Fitting a minibinder to a DksA/TraR-type zinc finger protein

A phenylalanine stands out from one long helix of this target, with acidic residues around it and a strip of valine, leucine and methionine running along the same face. The target is a DksA/TraR C4-type zinc finger domain-containing protein from an unclassified Acidobacteriota bacterium, and the binder is a helical protein of 93 residues. Every structure and binding effect described here is computed, and none is measured.

Target sequence: MARKIQGIDRERYLVLKGLLEERRREIQEKLRSLRESVPAEAADVRDAEEQSVDDFVREVDIALMQMKSETLARIDEAISRLERGTYGRCQECGEEISEARLTAVPFAPLCRGCQEEAESRIRAERATRAFARLQRELASVTLRAGRE

Starting binder: SRRERKKRRARAILKRLIEILRQLRDEIEAVRAAGDNDKEVIRSVVRRARKIERRIAALAKRIARKHPDLPELTEEVTDLLARNFEMLEELAQ

Here is the predicted structure of the unmutated complex.
Amino acid sequence: MARKIQGIDRERYLVLKGLLEERRREIQEKLRSLRESVPAEAADVRDAEEQSVDDFVREVDIALMQMKSETLARIDEAISRLERGTYGRCQECGEEISEARLTAVPFAPLCRGCQEEAESRIRAERATRAFARLQRELASVTLRAGRE
Amino acid sequence: SRRERKKRRARAILKRLIEILRQLRDEIEAVRAAGDNDKEVIRSVVRRARKIERRIAALAKRIARKHPDLPELTEEVTDLLARNFEMLEELAQ
Repeated sequence: MARKIQGIDRERYLVLKGLLEERRREIQEKLRSLRESVPAEAADVRDAEEQSVDDFVREVDIALMQMKSETLARIDEAISRLERGTYGRCQECGEEISEARLTAVPFAPLCRGCQEEAESRIRAERATRAFARLQRELASVTLRAGRE
Repeated sequence: SRRERKKRRARAILKRLIEILRQLRDEIEAVRAAGDNDKEVIRSVVRRARKIERRIAALAKRIARKHPDLPELTEEVTDLLARNFEMLEELAQ
């Protein structure tokens, strides 16, 4: 009778939990590896070029760690939803996320329809900003041509 | 010797860049595996990865000029950059 966990078959729930936890461990290990890769050369006197290179590598390390942390946060949210029994339901409309979508993107927070609506909104905002930039650029070109 | 210390430092930097490029590759592959319906995430990752790739390429080029005796590490950095650029070009289409 209780073979489902909030709209997901129990066997699928266990598979997805394992996949999410394995993915989480992989990312956490890679974050640890990034932190442990810091050279032990800081005791030497550095010139300006050496400091510039060290600063650059640190900046790249921080950017990469931020990208991984963002992915980790998405995975942690998916695991949290799985543990609360809300995994597999769209966060916007509450409907079940299709099995096909969960198979392809196990941690998707939105159903395909809501995901498409969110992306459409972002595209509309981009088009508005791009149009505004184009209008400003055209006004600039017209001003330069009028100065002749 | 000062020259040997600078060479050891250059080697360590190149090894660090190789590890960064491998982990960046993993992030690119993860976005590709997530599917085509999250185009904004894809575009953001591509933009950020291209920026990192360009900066690493510039640094690796400077190191290769100063330390031409590290060809294996420099070649590995170049190979990883090329592979990552190829994946990024495919995602941007």

That phenylalanine is the target's F56, and binder R55 and L59, on helix 2, rest against it. Binder helix 1 follows the strip, with basic residues facing the target's D47, E50, D54 and D61, and I20 and L24 meeting its L64. Each step applies a few swaps to the baseline, the best design so far.

The first step, R9H with N37E, is predicted to be helpful. Binder R9 forms a salt bridge with the target's D54; the shorter histidine hydrogen bonds to that aspartate instead and lies against R46, E50 and V53. Binder I13 also settles onto the target's V57. Loop position 37 only grazes the target before and after, so the histidine is the likelier contributor. Both swaps enter the baseline.

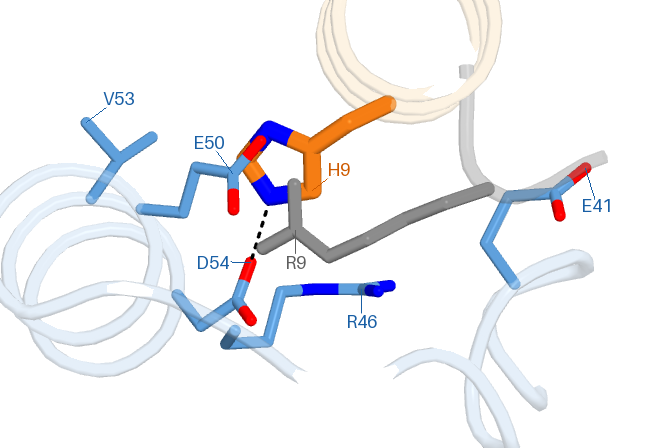
R9H beside target R46, E50, V53 and D54, with the old side chain gray, the new one orange and the target's residues blue. Throughout, dashed lines are the polar contacts of just the one model drawn; the discussion ignores those that don't recur across predictions.

I13L and R48E together are computed to be unfavorable. Binder I13 spans the target's V53 and V57, whereas leucine, branched differently, reaches only V53. On helix 2, R48 leans on target M67 and pairs with E70; glutamate holds neither contact and presumably dislikes an acidic neighbor. Either loss could account for the result, and the baseline stands.

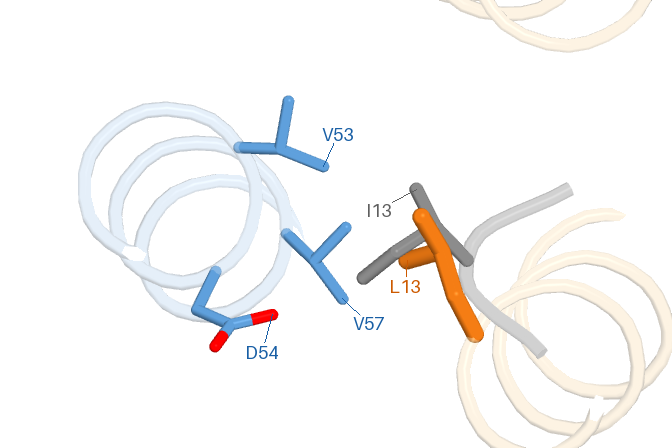
I13L with target V53, D54 and V57.

Next come R16H, E19W, I20L and Q23L, a set predicted to be helpful. H16 trades arginine's salt bridge to target D61 for a hydrogen bond and packs against V57. Where E19 had no lasting contact, tryptophan covers the target's S33, L34 and S37. Binder L20 reaches both V60 and L64, and L23 adds target K30 to the glutamine's partners. Burying more nonpolar surface plausibly explains the gain, though no single swap can claim it. All four are kept.

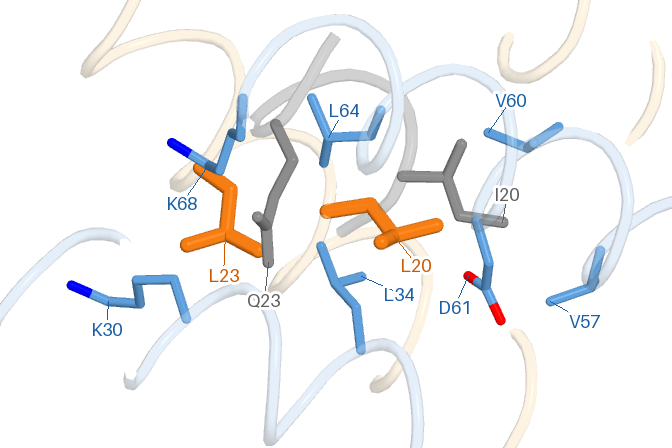
Q23L and I20L among target K30, L34, V60, L64 and K68.

A30L, E37D and K39R are computed to be favorable as a group and also join the baseline. Binder A30 has no stable partner, but leucine is long enough to reach F107 in a target loop. D37 sits against the target's P109 where glutamate met R112, and R39 makes no lasting contact. The new leucine against an aromatic ring is the most natural explanation, although it is not tested alone.

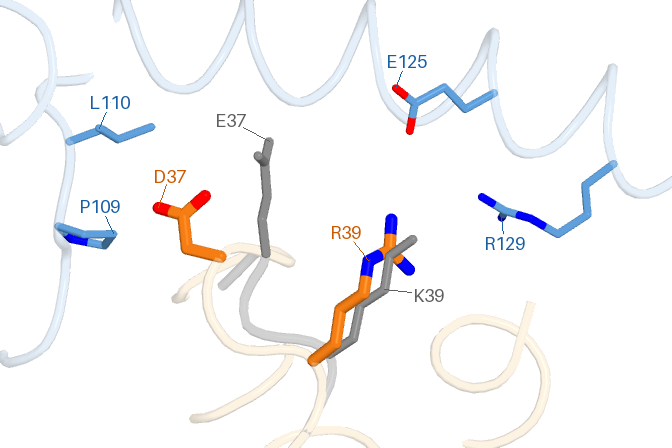
E37D and K39R with target P109, L110, E125 and R129, the old binder superposed on the new pose.

The combination of D26S, E27F and R39L is predicted to be very harmful. Binder E27 makes a salt bridge to the target's K68 and a hydrogen bond to T71. Phenylalanine still packs on M67 and T71 but can make neither polar interaction, and binder L30 leaves F107. Position 26 stays marginal, and L39's new contact with target I122 evidently does not compensate. The set is dropped.

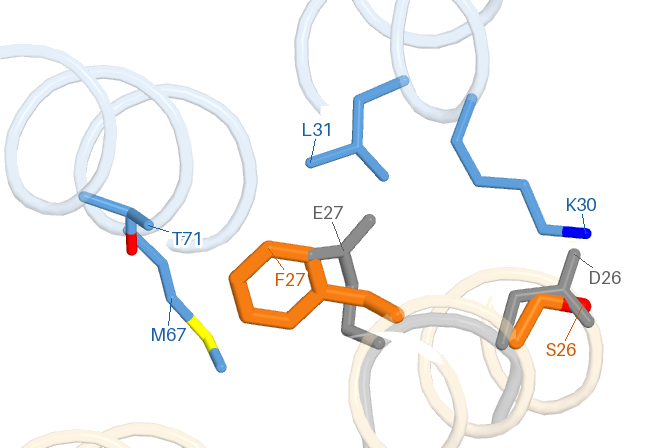
E27F and D26S near target K30, L31, M67 and T71, with the old binder overlaid on the new pose.

D26M, A33E, I56L and E90D are predicted to be harmless, with no real gain. Binder E33 finds a salt bridge with the target's R101 and packs on V105, while L56 meets V60 just as isoleucine does. M26 and D90 only brush the target. Binder L20 loses target L64, which may offset the new charge pair. The baseline is unchanged.

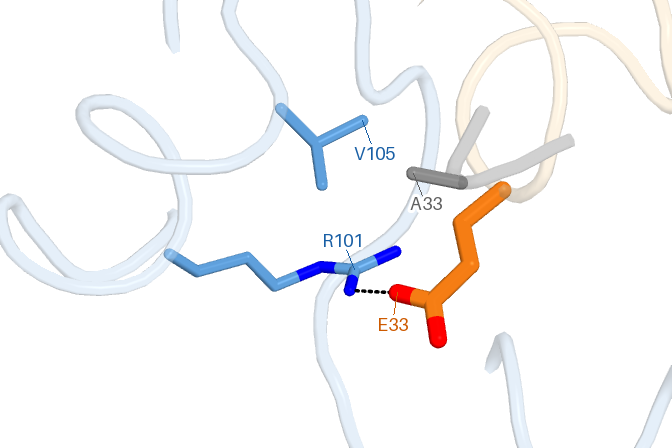
A33E beside target R101 and V105.

With L20I, L23Q, R55Q and L59I, the computed effect is again neutral. Binder I20 keeps target L64 but not V60, and Q23 gives up L34 while hydrogen bonding to K68. Q55 exchanges the target's F56 and E59 for V60; I59 stays on F56, now joined there by binder R62. None is adopted, but the result suggests that the leucines at 20 and 23 are not essential.

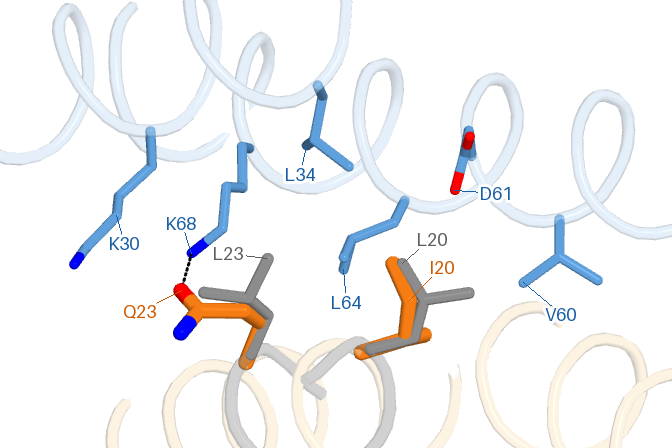
L23Q and L20I among target K30, L34, V60, L64 and K68.

R22K and K66R are predicted to be harmless and are not retained. Binder position 22 has no persistent contact in either form, and arginine at 66 pairs with the target's E49 just as lysine does. The positive charge seems to matter more there than the group carrying it.

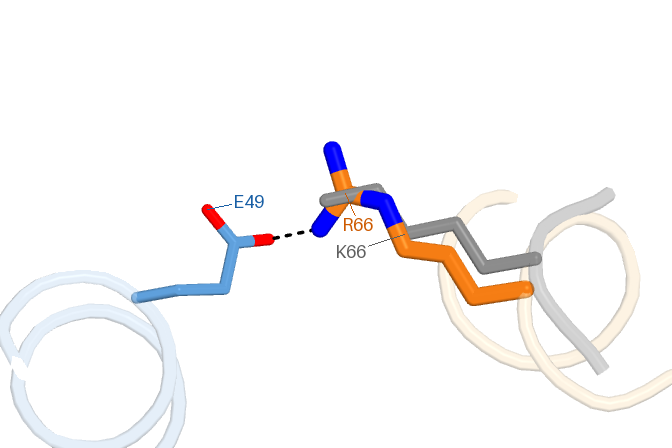
K66R with target E49.

Pairing L20I with R62Q also leaves the computed outcome about level. Isoleucine again holds target L64 and releases V60, while binder I52 moves onto L64. Glutamine gives up R62's salt bridge to the target's E49, perhaps cheaply because binder K66 serves the same acid. The baseline stays.

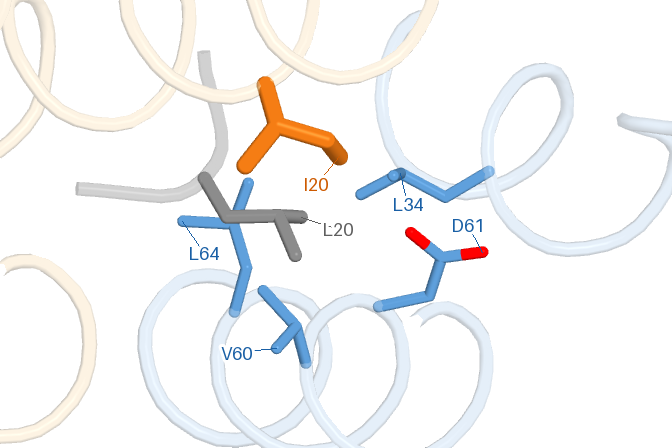
L20I with target L34, V60, D61 and L64.

W19R, L30A and V41A are computed to be unfavorable and are discarded. Arginine merely skims the target's S33 and S37, losing tryptophan's contact with L34, and alanine at 30 falls short of F107. Binder position 41 hardly meets the target either way. Binder D37 gains a salt bridge to target R101, apparently too little to pay for the lost hydrophobic packing.

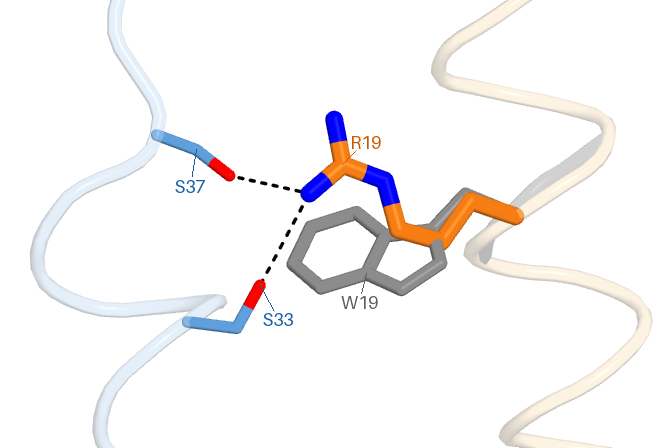
W19R near target S33 and S37, with the old binder superposed on the new pose.

The swaps D36R, E40A and R55K are predicted to be harmless. Lysine preserves what binder R55 does, laying its chain on the target's F56 and pairing with E59, and adds V60. Binder R36 rests on target I122, and position 40 remains out of contact. With no net advantage, they are not carried forward.

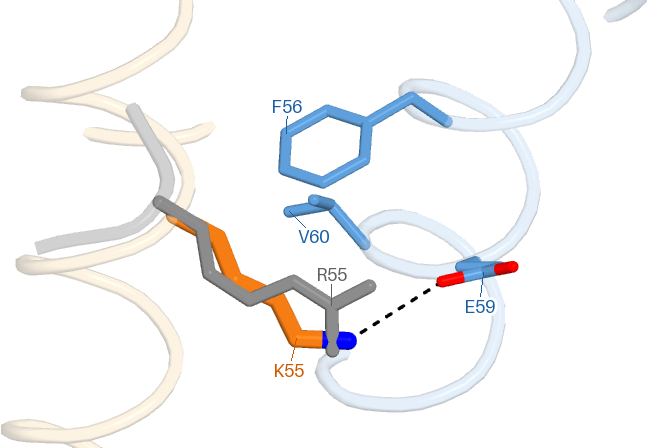
R55K against target F56, E59 and V60.

W19L, L23E, D36E and D37F prove unfavorable in the computation. Leucine at 19 only grazes the target's S37, leaving the patch that tryptophan covers. E23 gains a salt bridge to target K68 but abandons K30, L34 and L64. In the binder loop, E36 is peripheral and F37 finds target R101, V105 and Q115, while binder L30 comes off F107. Lost packing again seems to outweigh a new charge pair, and the baseline holds.

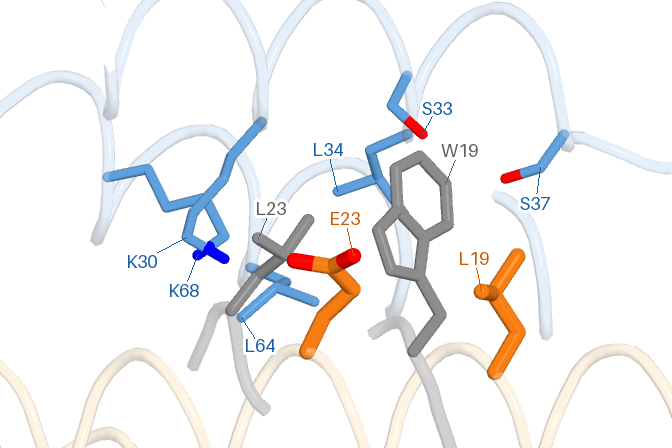
L23E and W19L among target K30, S33, L34, S37, L64 and K68.

For K6Q with L23Y, the prediction is strongly harmful. Binder K6's salt bridge to target D47 becomes a hydrogen bond. Tyrosine keeps the target's K30, L34 and K68 but loses L64, while binder E27 slips off M67 and L30 off F107. The ring may be too bulky for a place that accepts leucine or glutamine, though the lost charge could contribute. Neither swap is kept.

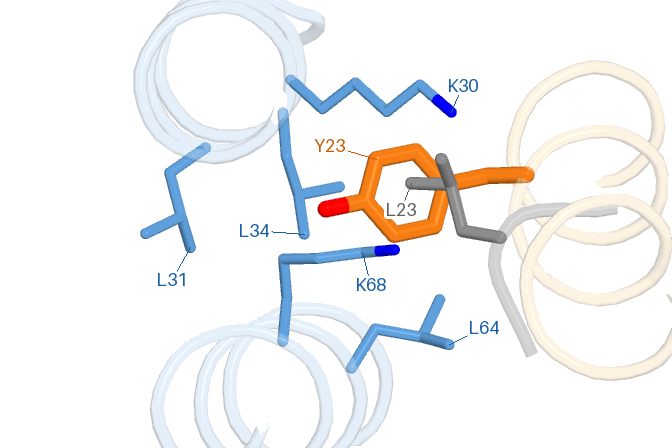
L23Y with target K30, L31, L34, L64 and K68.

I13M, L23G, E27Y and R48M are computed to be highly unfavorable, and the pose shifts. Methionine at 13 misses target V57, as leucine did. Glycine removes the side chain wedged between the target's L34 and L64 and may loosen the helix. Y27 and M48 both stay on target M67 but forfeit the salt bridges to K68 and E70, respectively. The blame cannot be divided, and all are rejected.

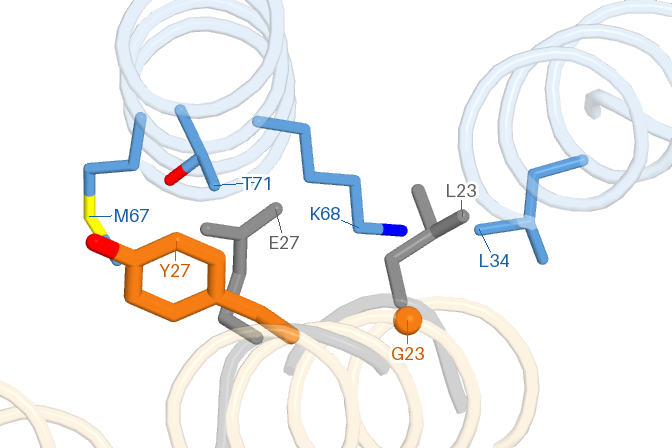
E27Y and L23G near target L34, M67, K68 and T71, with the old binder overlaid on the new pose.

W19F with E40A is predicted to be harmless. Phenylalanine lets go of the target's S37 but still covers S33 and L34, and binder position 40 again touches nothing steadily. A smaller aromatic ring appears sufficient, but with no gain the baseline keeps tryptophan.

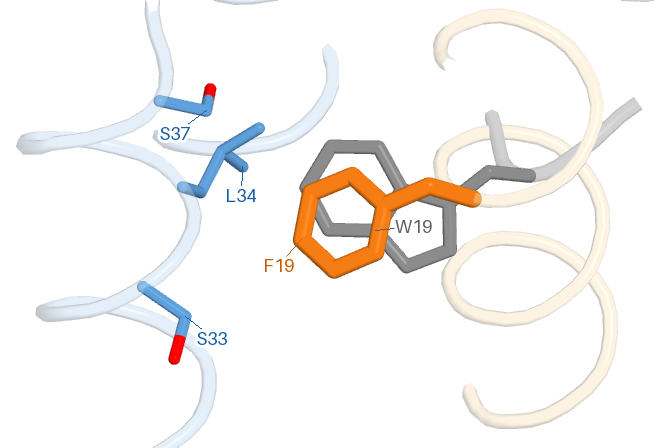
W19F against target S33, L34 and S37.

The best design is therefore the one from the fourth step, carrying R9H, R16H, E19W, I20L, Q23L, A30L, N37D and K39R. It is predicted to be far better than the start, with a confidently modelled interface.

Final binder: SRRERKKRHARAILKHLIWLLRLLRDEIELVRAAGDDDREVIRSVVRRARKIERRIAALAKRIARKHPDLPELTEEVTDLLARNFEMLEELAQ

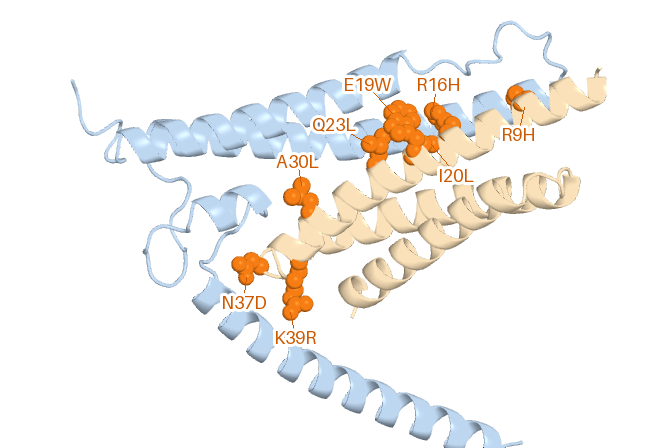
The whole final complex, with the target pale blue, the binder pale orange and side chains that differ from the start as orange spheres.

For this target, the predictions favor continuous nonpolar packing along binder helix 1. That means isoleucine at 13 across the target's V53 and V57, an aromatic ring at 19 over S33 and L34, leucine or isoleucine at 20 against L64, a medium side chain such as leucine or glutamine at 23, and leucine at 30 reaching F107. Histidines at 9 and 16 suit the target's D54 and D61, combining a hydrogen bond with packing. On helix 2, a branched aliphatic residue at 59 lies against F56.

The predictions also favor keeping the charge pairs of binder E27 with target K68, R48 with E70 and K6 with D47, while binder positions 22, 40, 55 and 62 look forgiving. What they disfavor, always judging from swaps made in groups, is an aromatic ring at 27, tyrosine, glycine or glutamate at 23, losing the ring at 19, and buying a salt bridge at the cost of hydrophobic packing.